A nanobody against an Xre/MbcA/ParS-like antitoxin domain

The surface this nanobody covers is made of several helical segments and adjoining loops, including the tail that ends the target chain. The target is an antitoxin Xre/MbcA/ParS-like toxin-binding domain-containing protein from Eubacteriales, possibly just one domain of it. All structures and binding effects described here are computed, and none is measured.

Target sequence: MDMLEFFLNEYEEEAWNRFASCFEDVNIQINGVPQEIVNVIFNILGDNTGYDWLHKSLHKFDGKSAIELLKTKKGEKALKAFIMRLPN

Starting nanobody: QVKLQESGGGLVQPGESLTLSCAVSVRISSITMIGWYRQAPGKQREMVASIFKNGFTLYLDSVKGRFTVSRDNTKNTVKLQMNSLKPEDTAIYYCNALYKGSGRYEFYWGQGTQVTVSS

Residues are numbered sequentially along each chain, not by an antibody scheme. Every mutation is in the nanobody, and each mutant is compared with the baseline, the best design so far.

With M33E, predicted affinity decreases. The original Met33, in CDR1, only grazes the target's Met84 and Leu86, and the glutamate mutant cannot be placed on the target with confidence. An unfavorable negative charge is a plausible cause, but there are no reliable contacts to check.

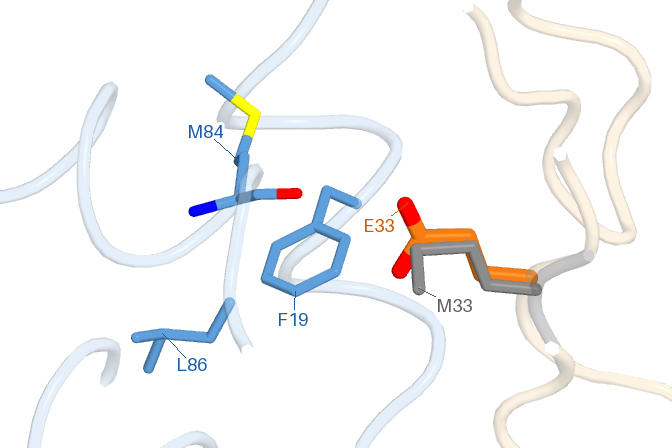
M33E near target Phe19, Met84 and Leu86, with the old side chain gray, the new one orange and target residues blue. Throughout, dashed lines are the polar contacts of just the one model drawn; the description keeps to bonds found in a majority of the models.

L58D also lowers predicted affinity. Leu58, in CDR2, rests against the target's Met84, and aspartate replaces this nonpolar contact with a charge that is costly to bury. The mutant's pose is again uncertain, so this explanation is tentative.

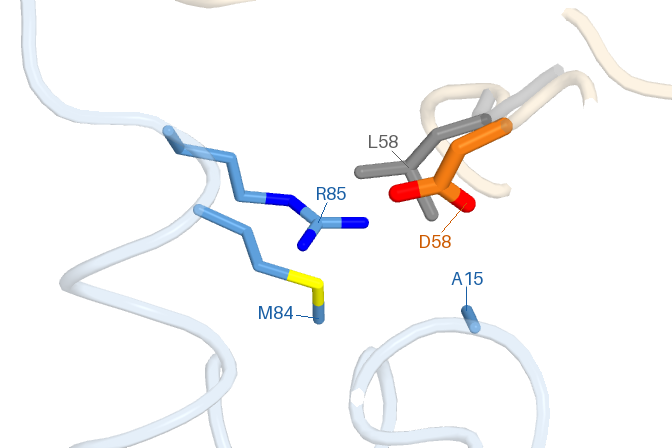
L58D with target Ala15, Met84 and Arg85.

For I28V, M33K and R104K together, computed binding goes up. Positions 28 and 104 make no lasting target contact before or after, whereas Lys33 forms a hydrogen bond to the backbone of target Leu86. Its amino group suits a carbonyl oxygen, making it the likeliest contributor, although its effect is not isolated. All three mutations enter the baseline.

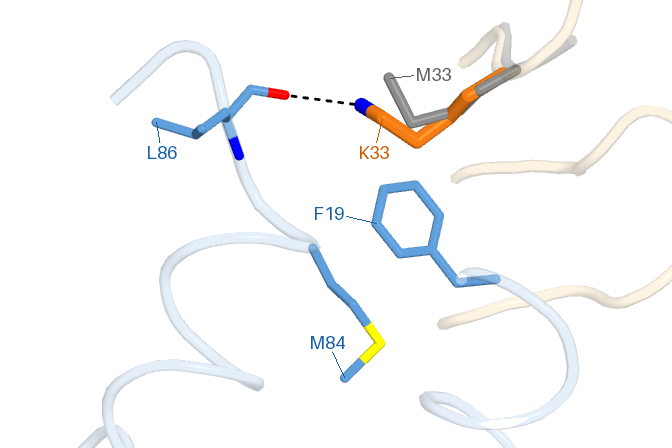
M33K with target Phe19, Met84 and Leu86.

K33R leaves predicted affinity about the same. Arginine keeps the bond to the target's Leu86 backbone and also reaches that of Met84. Either long, positive hydrogen-bond donor seems to serve, and Lys33 stays.

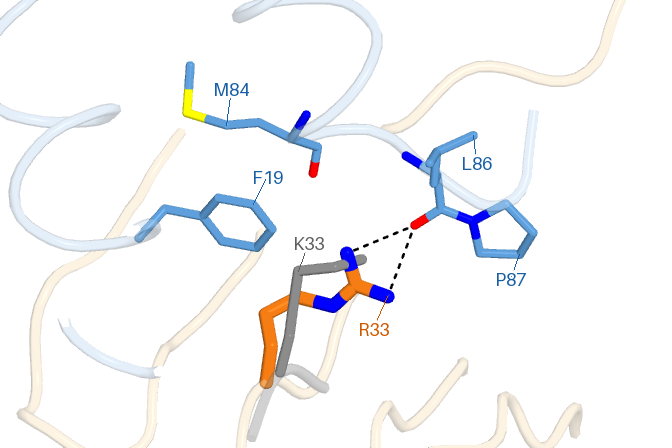
K33R with target Phe19, Met84, Leu86 and Pro87.

F52Y likewise makes little difference to computed binding. In this CDR2 position, either ring lies against the target's Phe19. Backbone hydrogen bonds appear elsewhere, from Lys33 to target Met84 and from Tyr105 to target Cys22, without a net benefit. Phe52 is retained.

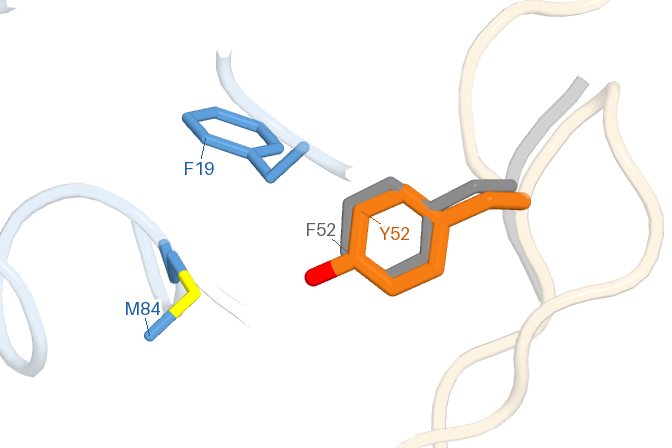
F52Y with target Phe19 and Met84.

F107I is predicted to destabilize the complex. Phe107, in CDR3, spans the target's Ile44, Leu86 and Pro87, while isoleucine keeps only Pro87. Lys33 gains a bond to the target's Met84 backbone, but this apparently cannot replace the reach of a broad ring.

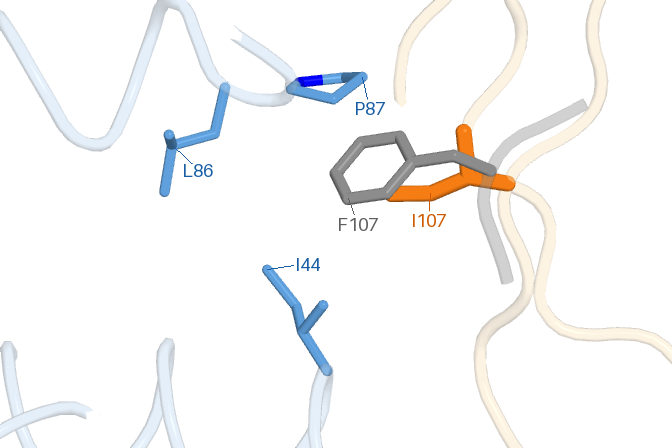
F107I with target Ile44, Leu86 and Pro87.

With N96V, predicted affinity increases greatly. Asparagine and valine both sit against the target's Pro87 at the base of CDR3, but a proline ring offers a nonpolar face that probably suits valine better than an amide. Elsewhere, Lys33 bonds to the target's Met84 backbone, and Phe52 gains contact with target Ala15 and Arg18. Val96 joins the baseline.

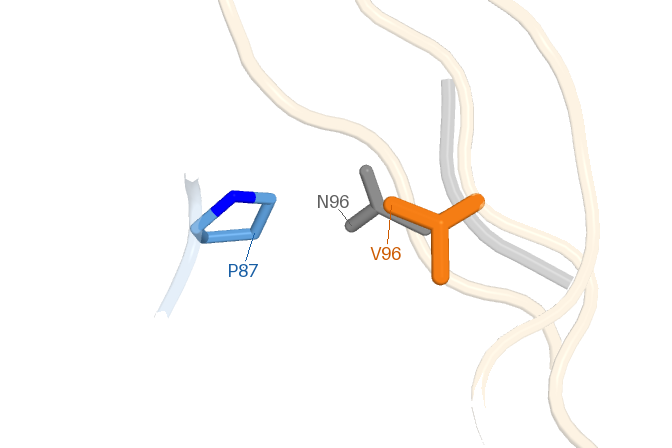
N96V with target Pro87.

Computed binding goes down with F56D. The CDR2 ring of Phe56 covers target Glu14, Ala15 and Arg18, and aspartate trades that coverage for a salt bridge to Arg18. Despite some new contacts elsewhere, Phe52 loses target Ala15 and Arg18, and Thr32 loses target Phe23. Covering this helix appears to be worth more than pairing with its charge.

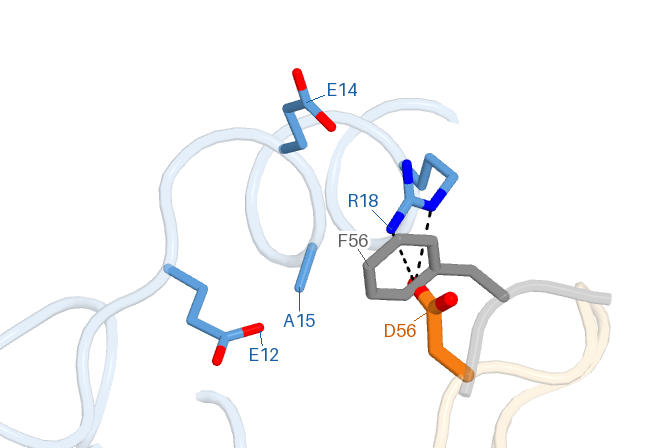
F56D with target Glu12, Glu14, Ala15 and Arg18.

Predicted affinity is essentially unchanged by F52L. Leucine still meets the target's Arg18 and Phe19 but misses Ala15, and Asn54 no longer leans against Arg18. The smaller hydrophobic side chain seems adequate in this background, though it is not adopted.

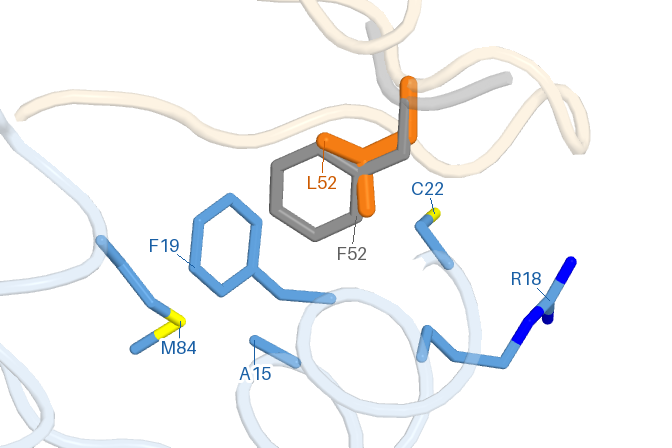
F52L with target Ala15, Arg18, Phe19, Cys22 and Met84.

K53T makes predicted affinity much lower. Lysine and threonine each only brush the target's Cys22, so direct contacts do not explain the drop. Thr32 loses target Phe23, and Phe52 loses target Ala15 and Arg18, hinting that Lys53 helps position CDR2 and the neighboring CDR1.

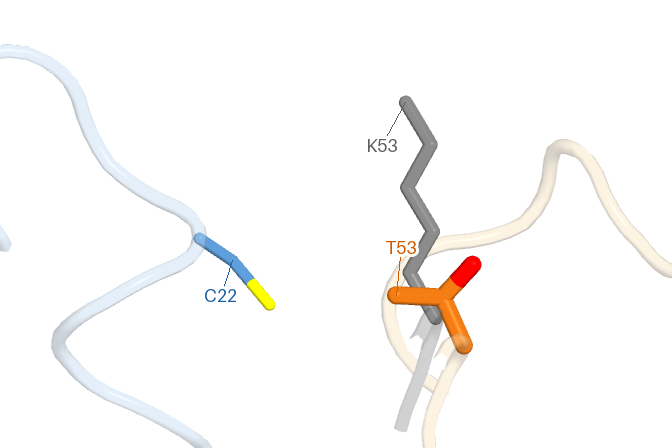
K53T with target Cys22.

The combination N54G, F56L and Y105A is predicted to destabilize the complex severely. Gly54 keeps a main-chain hydrogen bond to target Arg18 but lacks asparagine's side-chain bond and packing there. Leu56 misses target Glu14. In CDR3, Ala105 gives up tyrosine's contacts with target Phe23, Asn43 and Ile44 for a bond between its backbone and that of Asn43. Every side chain shrinks, so lost coverage is a likely cause, but the blame cannot be divided.

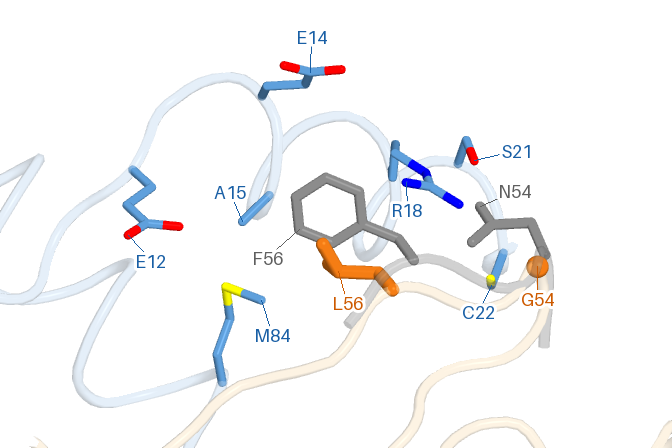
F56L and N54G with nearby target residues, including Glu14, Ala15 and Arg18.

For L58I, V96I and Y105W together, computed binding goes down sharply. Leu58 fits against target Met84 and Arg85, whereas Ile58 scarcely reaches them. Ile96 and Trp105 keep their predecessors' partners, while Thr32 and Phe52 lose contacts. Branching at 58 or added bulk at 96 or 105 could be responsible, and this mutant cannot separate them.

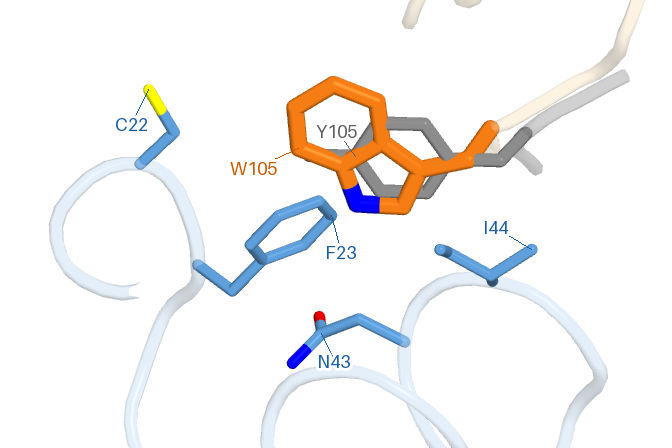
Y105W with target Cys22, Phe23, Asn43 and Ile44.

K33F causes a large decrease in predicted affinity. Phenylalanine preserves lysine's contact with target Phe19 but cannot hydrogen-bond to the backbone of Met84 or Leu86. Nanobody residues Thr32, Phe52 and Asn54 also lose contacts. Together with the glutamate and arginine mutants, this suggests that position 33 favors a flexible, positive donor.

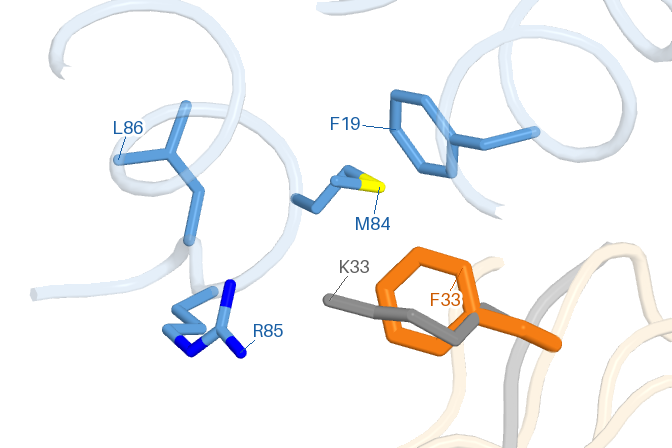
K33F with target Phe19, Met84, Arg85 and Leu86.

Predicted affinity is higher with T57P. Neither residue makes a sustained contact with the target, so contacts do not account for the gain. Proline restricts the backbone and may steady CDR2 between Phe56 and Leu58, which do touch the target. Pro57 is carried into the baseline.

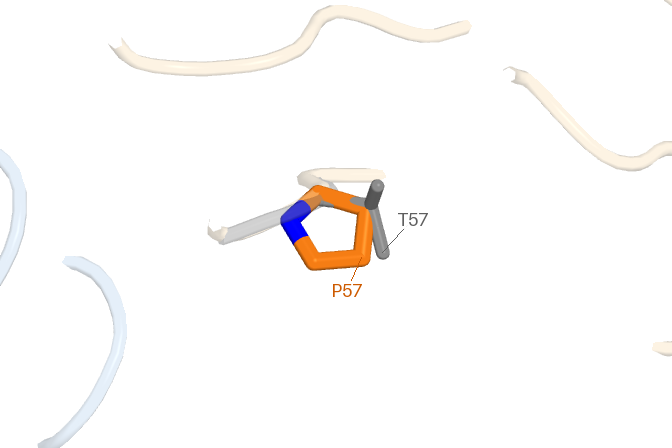
T57P, with no target residue close enough to be drawn.

With T32E, computed binding goes down. Glutamate touches target Cys22 and Phe23 just as threonine does, but Asn54 loses its main-chain bond to target Arg18, and Leu98 loses target Phe23. A longer, charged side chain may fit poorly against this largely nonpolar patch.

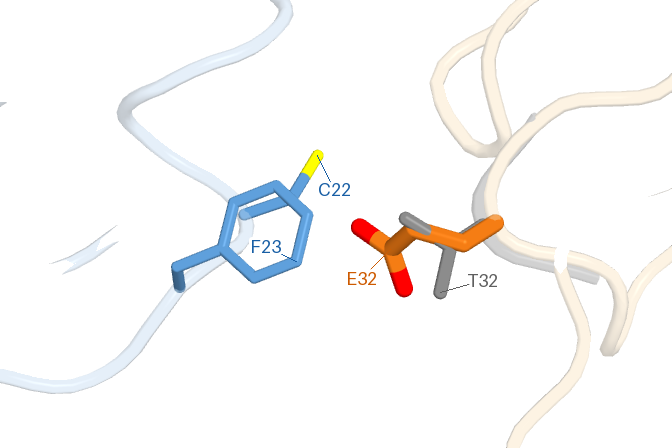
T32E with target Cys22 and Phe23.

Y105H has no clear effect on predicted affinity. Histidine keeps tyrosine's contacts with target Phe23 and Ile44, and exchanges packing against Asn43 for a hydrogen bond to its backbone. A smaller ring seems sufficient, even though Thr32 slips off target Cys22. Tyr105 remains in the baseline.

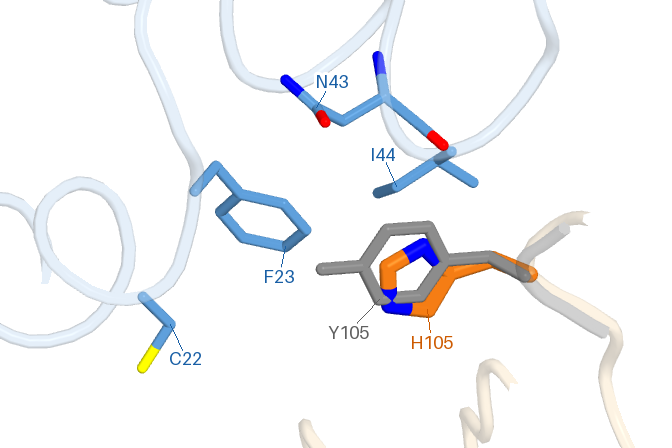
Y105H with target Cys22, Phe23, Asn43 and Ile44.

When F52L is made in the baseline containing Pro57, predicted affinity decreases. Leucine again keeps target Arg18 and Phe19 and misses Ala15, and this time Leu58 loses target Arg85. Perhaps a stiffer CDR2 adapts less easily to the smaller side chain. A mutation that is neutral in one background need not be neutral in another.

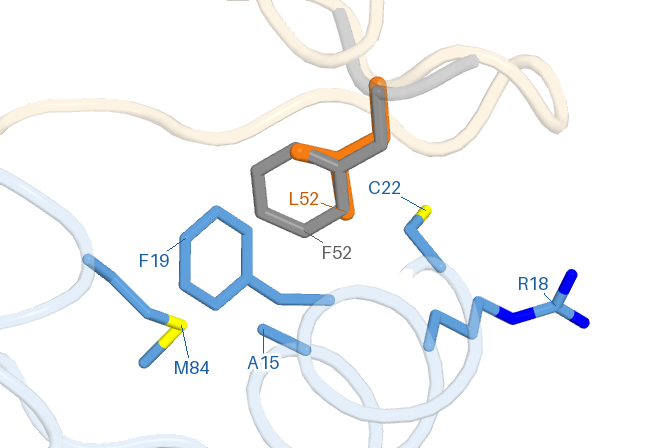
F52L in the Pro57 background, with target Ala15, Arg18, Phe19, Cys22 and Met84.

Computed binding holds roughly steady with Y59I. Tyr59 only skims target Glu10 and Arg85, and isoleucine skims Glu10 alone, so this CDR2 side chain probably contributes little. Phe52 gains target Met84 while Leu98 loses target Phe23. The baseline keeps Tyr59.

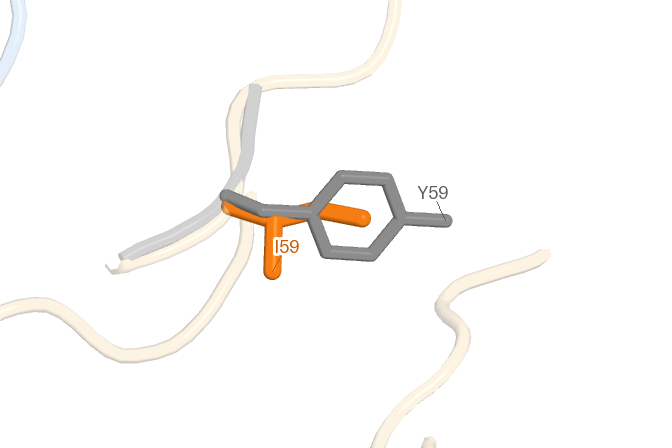
Y59I, with no target residue close enough to be drawn.

Combining F52L, Y59W and L98D makes predicted affinity far lower. Leu52 again misses target Ala15, while the main chain of Trp59 bonds to target Arg85. Asp98, in CDR3, hardly meets the target's Phe23 and Ile44, against which leucine nestles. Lys33 also loses its bond to target Met84. A charge facing nonpolar residues is a likely penalty, but F52L is already unfavorable alone in this baseline, and the share of L98D is unknown.

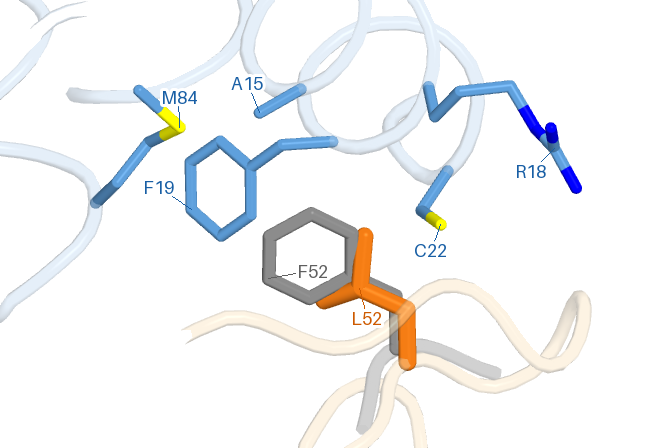
F52L from the triple mutant, with target Ala15, Arg18, Phe19, Cys22 and Met84.

The best design overall carries I28V, M33K, T57P, N96V and R104K. Its predicted affinity is much higher than that of the starting nanobody, and its interface is modelled with confidence.

Final nanobody: QVKLQESGGGLVQPGESLTLSCAVSVRVSSITKIGWYRQAPGKQREMVASIFKNGFPLYLDSVKGRFTVSRDNTKNTVKLQMNSLKPEDTAIYYCVALYKGSGKYEFYWGQGTQVTVSS

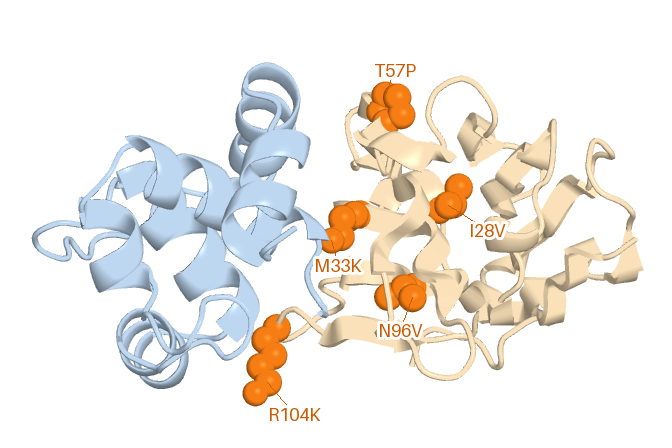
The final complex, with the target pale blue, the nanobody pale orange and side chains that differ from the start as orange spheres.

Around the target's tail, the predictions favor nonpolar packing combined with hydrogen bonds to the backbone. Target Pro87 is best served by valine at nanobody position 96, beside a phenylalanine at 107 that also reaches target Ile44 and Leu86. The backbone of target Met84 and Leu86 calls for lysine or arginine at 33, with leucine at 58 resting against target Met84 and Arg85. Framework residues Tyr37, Met47 and Trp109 also contact this region, though their importance is untested.

On the helix bearing target Ala15, Arg18 and Phe19, the predictions favor aromatic rings at nanobody positions 52 and 56, with Lys53, Asn54 and Pro57 kept in the same loop. The patch around target Phe23 and Ile44 suits threonine at 32, leucine at 98 and tyrosine or histidine at 105, although the evidence for Asn54 and Leu98 comes only from combined mutations. The changes to avoid are acidic side chains at 32, 33, 56, 58 and probably 98, phenylalanine at 33, threonine at 53, and loss of the ring at 107 or, once Pro57 is present, at 52.